Engineer: The target is a PadR family transcriptional regulator from Lactobacillales: MIQLLILGILQEIGESSPYIVLSTIKKRNYKYLVHVTTGSLYYNFKQLEKNKYLKLTRIETSLSYPNQSFYQVTDQGKQHFAELMDKYSNSHEEIKFSFYLPTLFIDKFMQSDFEESLKNQIIFSEAKIKEINDSLLRNIDTIPFSSKVMMQNAREHYKINIEMFTDLLSKKVKNREV

The starting design is a 63-residue minibinder: NEDELDPDGLFTRREVRAMFAFEAWLRRNPEGVDPNDPEFQALGRAIREAFGPDEFDPFEDLQ

Structure prediction before any mutation:
Amino acid sequence: MIQLLILGILQEIGESSPYIVLSTIKKRNYKYLVHVTTGSLYYNFKQLEKNKYLKLTRIETSLSYPNQSFYQVTDQGKQHFAELMDKYSNSHEEIKFSFYLPTLFIDKFMQSDFEESLKNQIIFSEAKIKEINDSLLRNIDTIPFSSKVMMQNAREHYKINIEMFTDLLSKKVKNREV
Amino acid sequence: NEDELDPDGLFTRREVRAMFAFEAWLRRNPEGVDPNDPEFQALGRAIREAFGPDEFDPFEDLQ
């Protein structure tokens, strides 16, 4: 997943460093769409170079910071990008959140802390909805169509999760008779 | 001040220093990552201190 993102951005912006790619991810607000860590980004640059999907082009020196490496995508890297595009475009994801696991056992094993956990899950989900709404408004004239659709989708997932957490808190199924 | 933003305004000096130190370590260790290497562990602490506790997982994308 991260390798697809690195190869895609480098093909768009040209010769760059892991720092510049991470900066690009931040500027484009991709944090609402994909999970990227600093450690995994830098590690995957080295893996892509080791596998000859990137080539080192230069090292930039500084008096203030350690050196940083600059890379370009190779022809093999462009082919690998095409393979990853196909792989992830055809991948299927199941809706199995980690929070489901404690919920399986709450009727028998966990009681007092679970209500507070549910409230905290709602607060988190509401904060994410607000963050997405604020980002959509700030970027209304510049956000690509696909990014807008993806952010709207993510927002609706948080809303659905809030309904589940609320139902669990109330110990009732709000809109159901089964 | 390590918490001052770098000139481009996207990252603090602490963040930039931690990122570049990790890159330099990776260059010195081209054959692999030893998770027990004391320098690797120190770099992980520096990244978590600069970016947050979940930001140092170089192997998360190996699934």
């Amino acid at each position: 997943m991260i390798q697809l993102l690195i190869l895609g951005i480098l093909q768009e912006i040209g010769e760059s460093s892991p720092y510049i790619v991470l900066s690009t991810i931040k500027k484009r607000n991709y944090k609402y769409l994909v999970h990227v860590t600093t450690g995994s980004l830098y590690y995957n640059f080295k893996q892509l170079e080791k596998n000859k999907y990137l080539k080192l082009t230069r090292i930039e020196t500084s008096l203030s910071y350690p050196n940083q490496s600059f890379y370009q995508v190779t022809d093999q890297g462009k082919q690998h990008f095409a393979e990853l595009m196909d792989k992830y475009s055809n991948s299927h994801e199941e809706i199995k959140f980690s929070f489901y696991l404690p919920t399986l056992f709450i009727d028998k094993f966990m009681q007092s802390d679970f209500e507070e956990s549910l409230k905290n899950q709602i607060i988190f989900s509401e904060a994410k909805i607000k963050e997405i709404n604020d980002s959509l408004l700030r970027n209304i004239d510049t956000i690509p169509f696909s990014s807008k659709v993806m952010m709207q989708n993510a927002r609706e997932h948080y809303k659905i999760n809030i309904e589940m957490f609320t139902d669990l808190l109330s110990k009732k199924v709000k809109n159901r008779e089964v | 001040n390590e918490d001052e933003l770098d000139p481009d305004g996207l990252f603090t000096r602490r963040e930039v220093r931690a990122m570049f130190a990790f890159e330099a370590w990776l260059r010195r260790n081209p054959e692999g990552v030893d998770p027990n290497d004391p320098e690797f562990q120190a770099l992980g602490r520096a990244i978590r201190e600069a970016f947050g506790p979940d930001e140092f997982d170089p192997f998360e994308d190996l699934q």

How does it sit?

Analyst: Every structure and outcome here is a computed prediction, with no lab measurement behind it. The binder's first helix lays Val16 and Phe20 against target Tyr19 and Tyr65, and Met19, Phe22, Glu23 and Leu26 around target Tyr42. The preceding loop reaches target Leu22 and Lys26, while the binder's tail runs along target Thr37 to Tyr43.

Engineer: Does binding go down with E23L+F59L+E60Q?

Analyst: Yes, predicted binding drops sharply. Originally, binder Glu23 hydrogen-bonds to target Ser69, Phe59 rests on target Tyr43, and Glu60 bonds to target His35 and Ser40. Leucine cannot replace Glu23's side-chain bonds, a possible cause, but this candidate has no reliable placement.

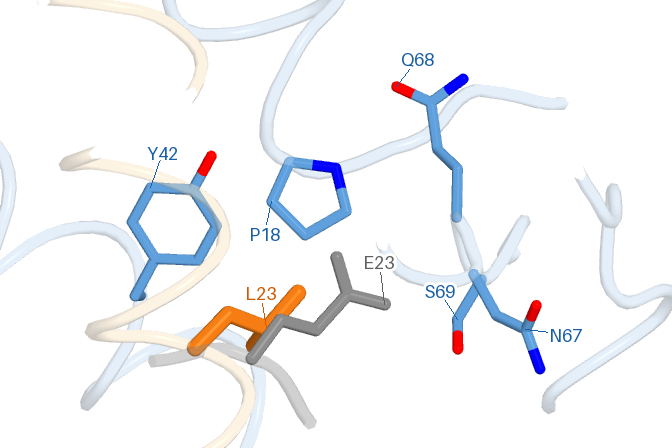
E23L near target Tyr42, Gln68 and Ser69, with the old side chain gray, the new one orange and target residues blue. Dashes in these pictures mark polar contacts in a single prediction; a bond that most other predictions lack is treated as absent in the text.

Engineer: Is D8T+F22P+D61Q worth pursuing?

Analyst: No, it is predicted to bind worse, with an uncertain pose. Binder Asp8 normally bonds to target Tyr19, Phe22 covers target Gly39 and Tyr42, and Asp61 meets target Ile2. Proline removes the aromatic ring and may distort the helix.

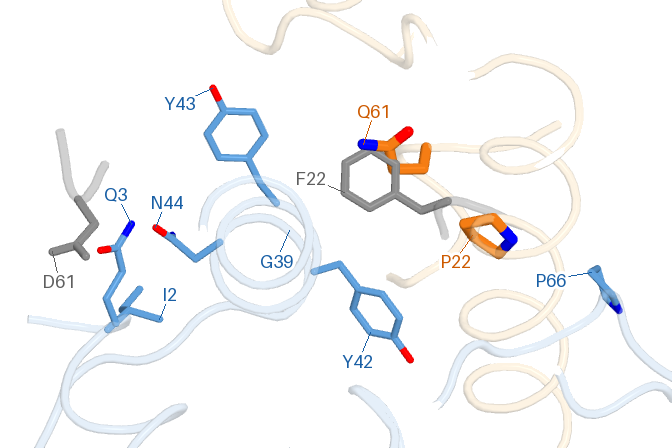
D61Q and F22P overlaid on the earlier pose, near target Ile2, Gly39 and Tyr42.

Engineer: Would R13L+F22N+P30D hurt the binder's grip?

Analyst: Yes, the modelled grip weakens greatly, and no dependable pose emerges. Binder Arg13 and Pro30 only graze the target, so I suspect the exchange of Phe22's broad face for a small polar amide.

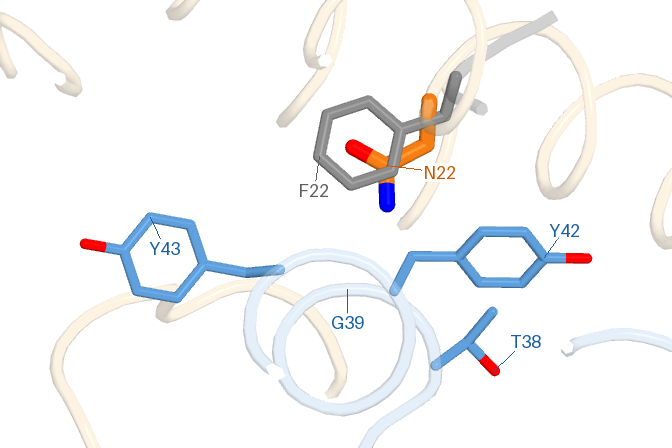
F22N beside target Gly39 and Tyr42.

Engineer: Is F11D+R13Y+D61W harmful or helpful?

Analyst: Harmful, in the prediction. Binder Phe11 nestles among target Tyr19, Leu22, Ser23 and Lys26, where aspartate might bury a charge. Tryptophan could also crowd target Ile2, though the new contacts are unresolved.

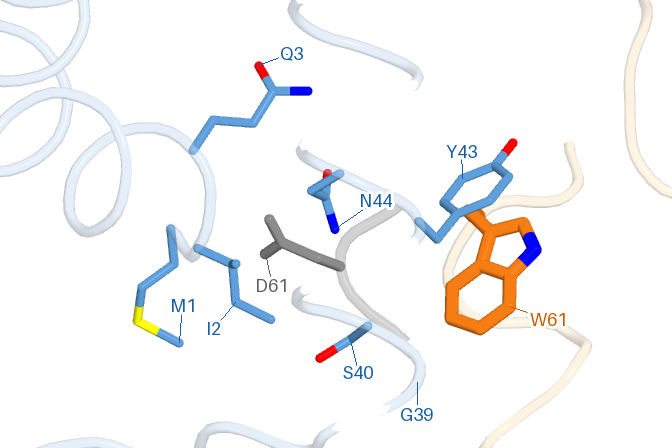
D61W overlaid on the earlier pose, near target Met1, Ile2 and Gln3.

Engineer: Should M19T+A24V go into affinity maturation?

Analyst: No, it lowers predicted binding and leaves the placement unclear. Binder Met19 touches target Tyr19, Thr38 and Tyr42, while Ala24 has no consistent partner. Both replacements branch near the backbone, which may strain the helix.

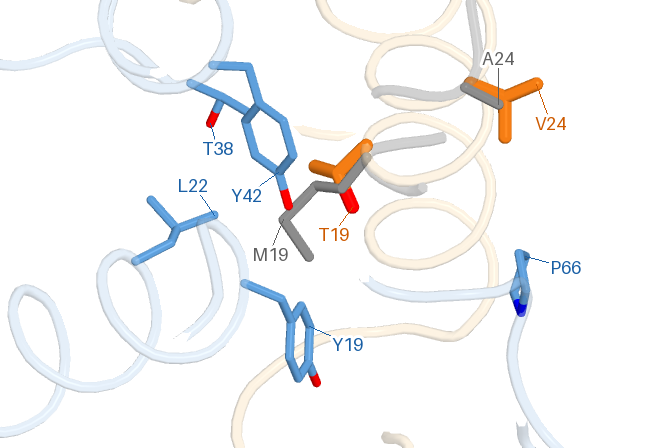
M19T and A24V with target Tyr19, Thr38, Tyr42 and Pro66.

Engineer: Does binding fall after M19Y+P30S?

Analyst: Yes, it is expected to fall steeply. Binder Pro30 merely brushes target Lys50. A rigid tyrosine may not fit flexible Met19's space, but there is no trustworthy pose to check.

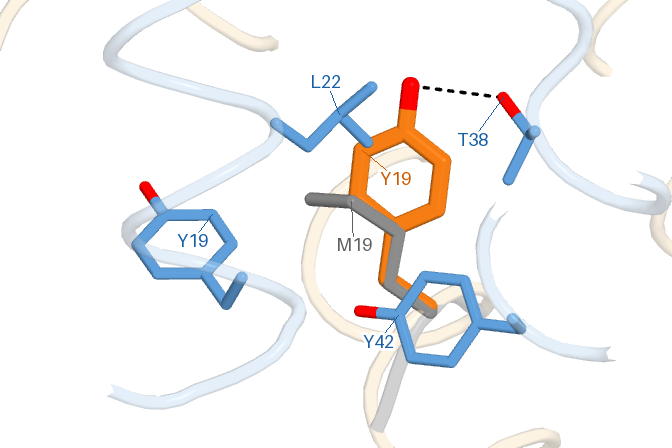
M19Y among target Tyr19, Leu22, Thr38 and Tyr42.

Engineer: Is L26A+F51M worth following up?

Analyst: No, computed binding is worse and the pose uncertain. Binder Leu26 lies against target Tyr42, Tyr43 and Lys46, and Phe51 against target Thr38. Alanine probably leaves that tyrosine patch underfilled.

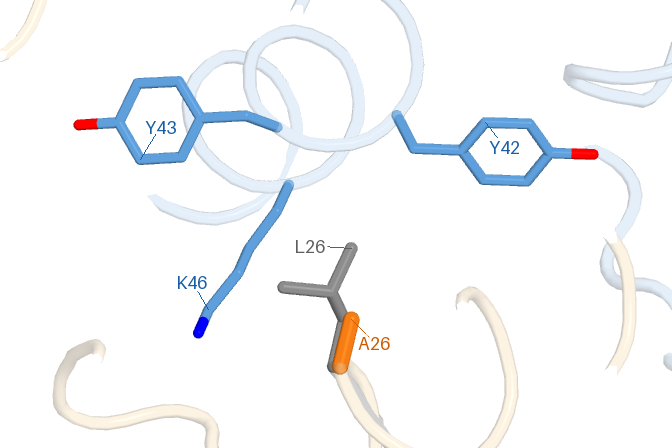
L26A facing target Tyr42, Tyr43 and Lys46.

Engineer: Would M19Y+F51Y loosen the grip?

Analyst: Yes, severely, according to the prediction, which cannot place it reliably. Binder Met19 and Phe51 both meet target Thr38, so enlarging both may overcrowd that spot.

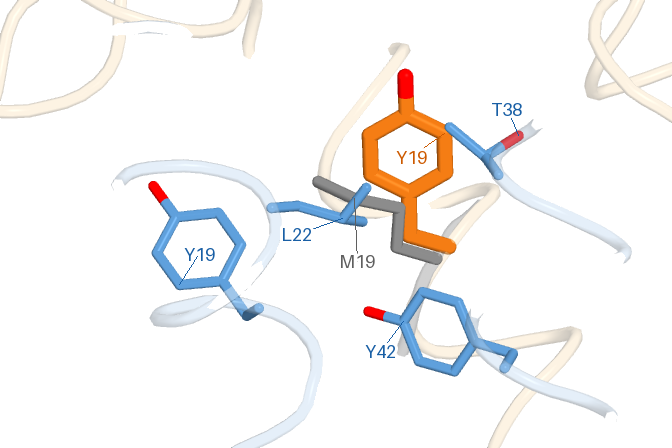
M19Y with target Leu22, Thr38 and Tyr42.

Engineer: Does D8E+E60S harm or help the complex?

Analyst: Neither; it is predicted to be roughly neutral. Binder residue 8 trades its hydrogen bond to target Tyr19 for a salt bridge with target Lys27, while Ser60 loses the bonds to target His35 and Ser40. These may cancel. The starting design remains the incumbent.

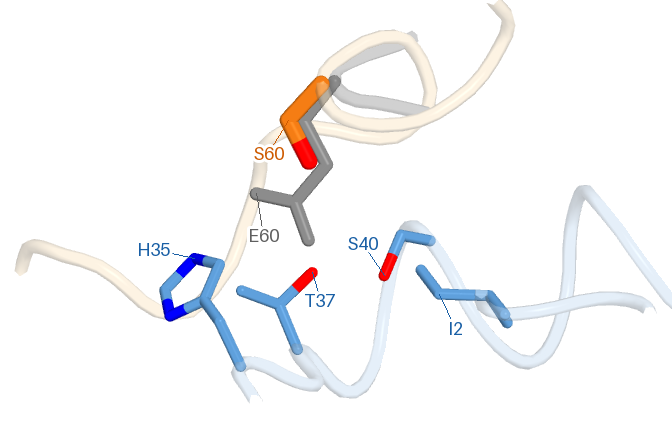
E60S near target His35 and Ser40.

Engineer: Should F51D+L62Q go forward?

Analyst: Yes, it improves predicted binding and becomes the incumbent. Binder Asp51 adds hydrogen bonds to target Thr38's backbone and side chain, where phenylalanine only packed. Gln62 gives up a faint contact with target Tyr43. The pose also shifts, pairing binder Asp8 with target Lys27, so the credit cannot be assigned.

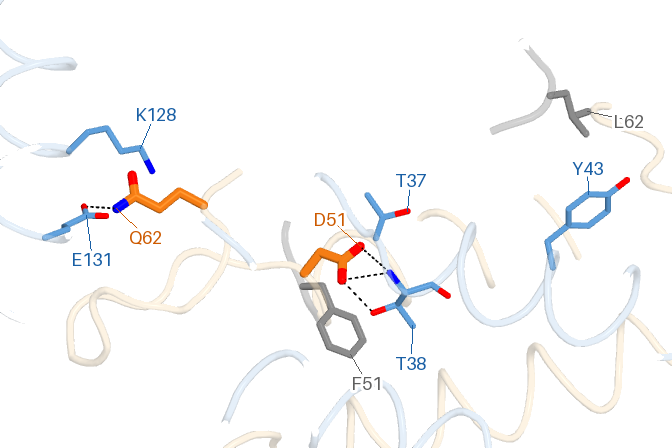
F51D and L62Q with target Thr37, Thr38 and Tyr43.

Engineer: Does D8P+A21T reduce binding?

Analyst: Yes, modelled binding falls below the new incumbent's. Binder Pro8 loses the salt bridge to target Lys27, a plausible cost, while residue 21 skims target Pro66 either way.

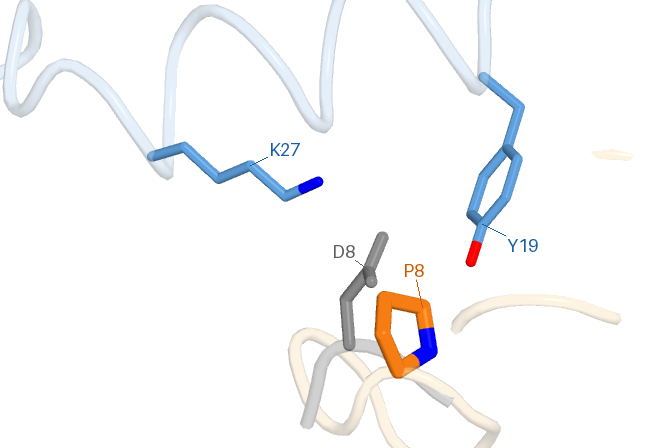
D8P near target Tyr19 and Lys27.

Engineer: Is M19A+D51F+E60L worth pursuing?

Analyst: Yes, it is predicted to bind far better and becomes the incumbent, retaining Gln62. Binder Leu60 settles against target Ile2, His35 and Ser40, whereas the previous incumbent's Glu60 has no stable contact. Ala19 keeps only target Tyr42, and the restored Phe51 gives up hydrogen bonding to cover target Leu22 and Thr38. The pose shifts again. Alanine may make room for the ring while leucine adds nonpolar contact, but no mutation is isolated.

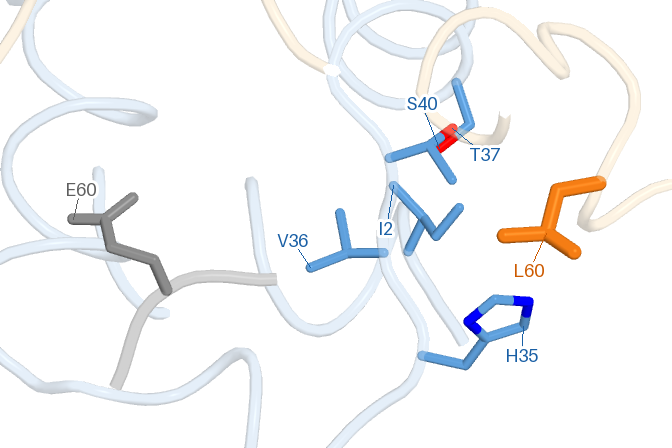
E60L near target Ile2, His35 and Ser40, with the old binder overlaid on the new pose.

Engineer: Would E23Y+L26W hurt the grip?

Analyst: Yes, predicted binding weakens drastically, with no clear pose. Tyrosine removes the binder carboxylate that bonds to target Ser69, and both large rings may crowd target Tyr42, which binder Glu23 and Leu26 already contact.

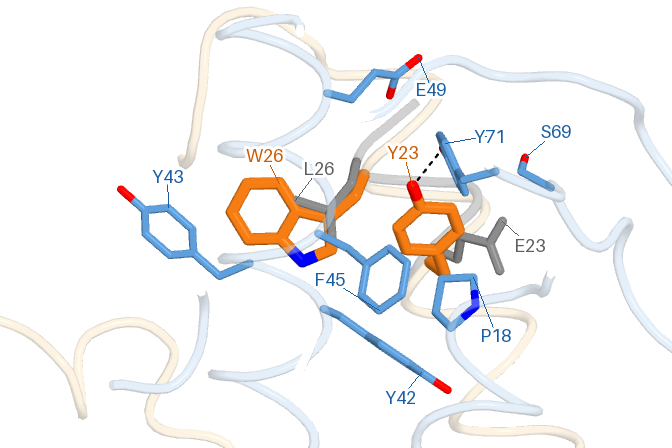
E23Y and L26W around target Tyr42, Tyr43 and Ser69.

Engineer: Is L26H+D61F harmful or helpful?

Analyst: Very harmful, as modelled, and the new contacts are uncertain. Polar histidine may suit target Tyr42 and Tyr43 less than leucine does. Phenylalanine could disrupt binder Asp61's hydrogen bond to target Ile2's backbone.

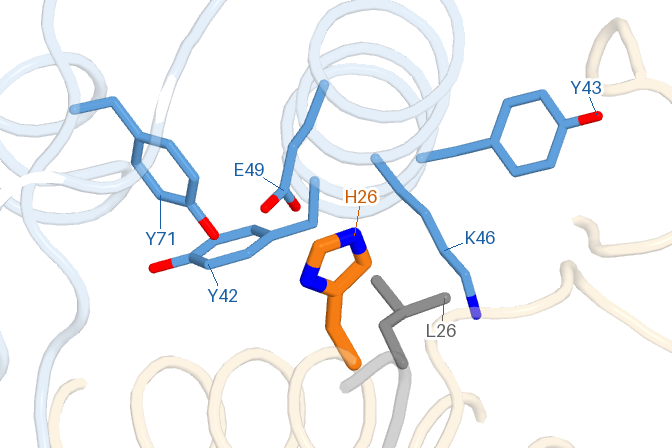
L26H beside target Tyr42, Tyr43 and Lys46.

Engineer: Does F11W+E23L+P58Q belong in affinity maturation?

Analyst: No, it badly undermines computed binding and yields no credible placement. It alters binder Phe11's packing, Pro58's contact with target Tyr43, and Glu23's bonds to target Ser69. Any could matter.

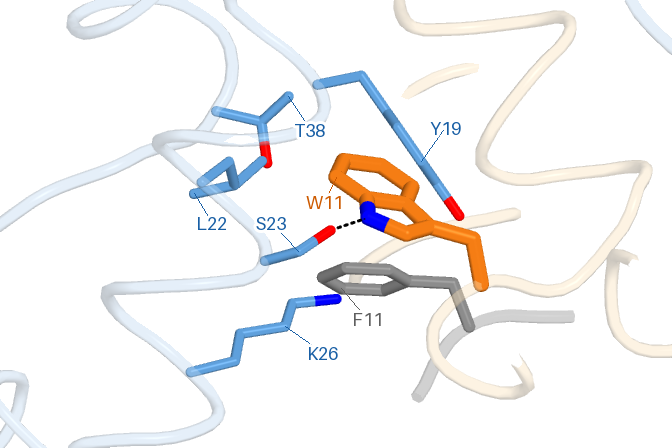
F11W among target Tyr19, Leu22, Ser23 and Lys26.

Engineer: Does binding go down with E55Q+Q62L?

Analyst: Yes, it is predicted to decline. Binder Gln55 keeps its hydrogen bonds to target Thr38 and Gly39 but loses the salt bridge to target Lys31. Neighboring Phe56 and Asp57 lose backbone bonds to the target. These losses apparently outweigh binder Leu62's packing against target Tyr43.

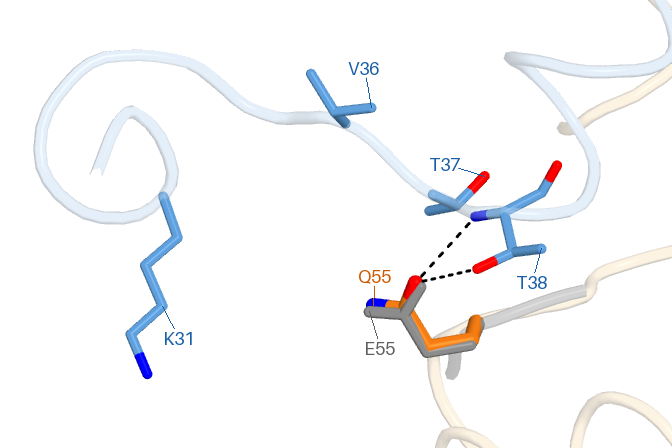
E55Q near target Lys31, Thr37 and Thr38.

Engineer: Is F11W+F20W a candidate to pursue?

Analyst: No, its expected binding is far worse. Binder Trp20 keeps phenylalanine's partners, while Trp11 hydrogen-bonds to target Ser23 but leaves target Lys26. Binder Val16 loses target Tyr19, and Phe51 loses target Leu22. Extra bulk may displace neighbors, though the contacts hardly explain so large a drop.

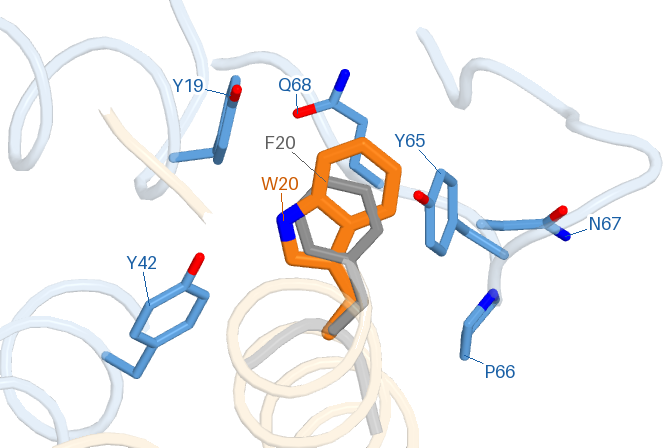
F20W against target Tyr19, Tyr65, Pro66 and Gln68.

Engineer: Which design is best overall?

Analyst: The one carrying M19A+E60L+L62Q, predicted to bind far better than the start, with a confidently modelled interface: NEDELDPDGLFTRREVRAAFAFEAWLRRNPEGVDPNDPEFQALGRAIREAFGPDEFDPFLDQQ

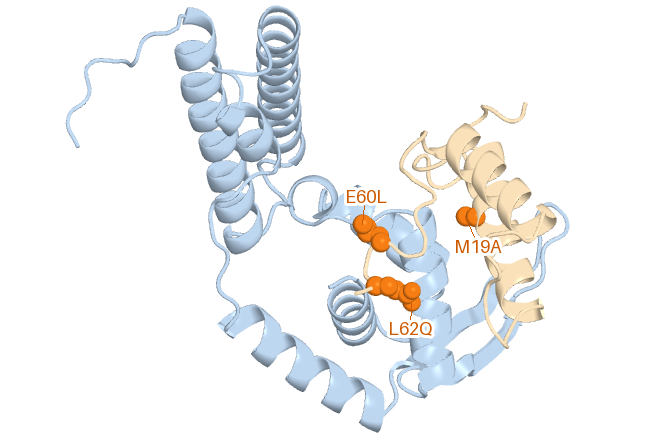
The final complex, with the target pale blue, the binder pale orange and side chains differing from the start as orange spheres.

Engineer: What does this target want from a binder?

Analyst: The predictions favor phenylalanines at binder positions 11 and 20 around target Tyr19, and nonpolar Phe22 and Leu26 against target Tyr42. They favor small Ala19 combined with Phe51 over target Leu22 and Thr38, and Leu60 by target Ile2 and His35. The binder's polar anchors are Glu23 to target Ser69, Glu55 to target Lys31, and the tail's backbone along target Thr37 to Ser40.

They disfavor candidates that replace those glutamates, Phe22 or Leu26, put tyrosine at binder position 19, or put tryptophans at 11 and 20. Since the mutations come in groups, each single-position preference remains an inference.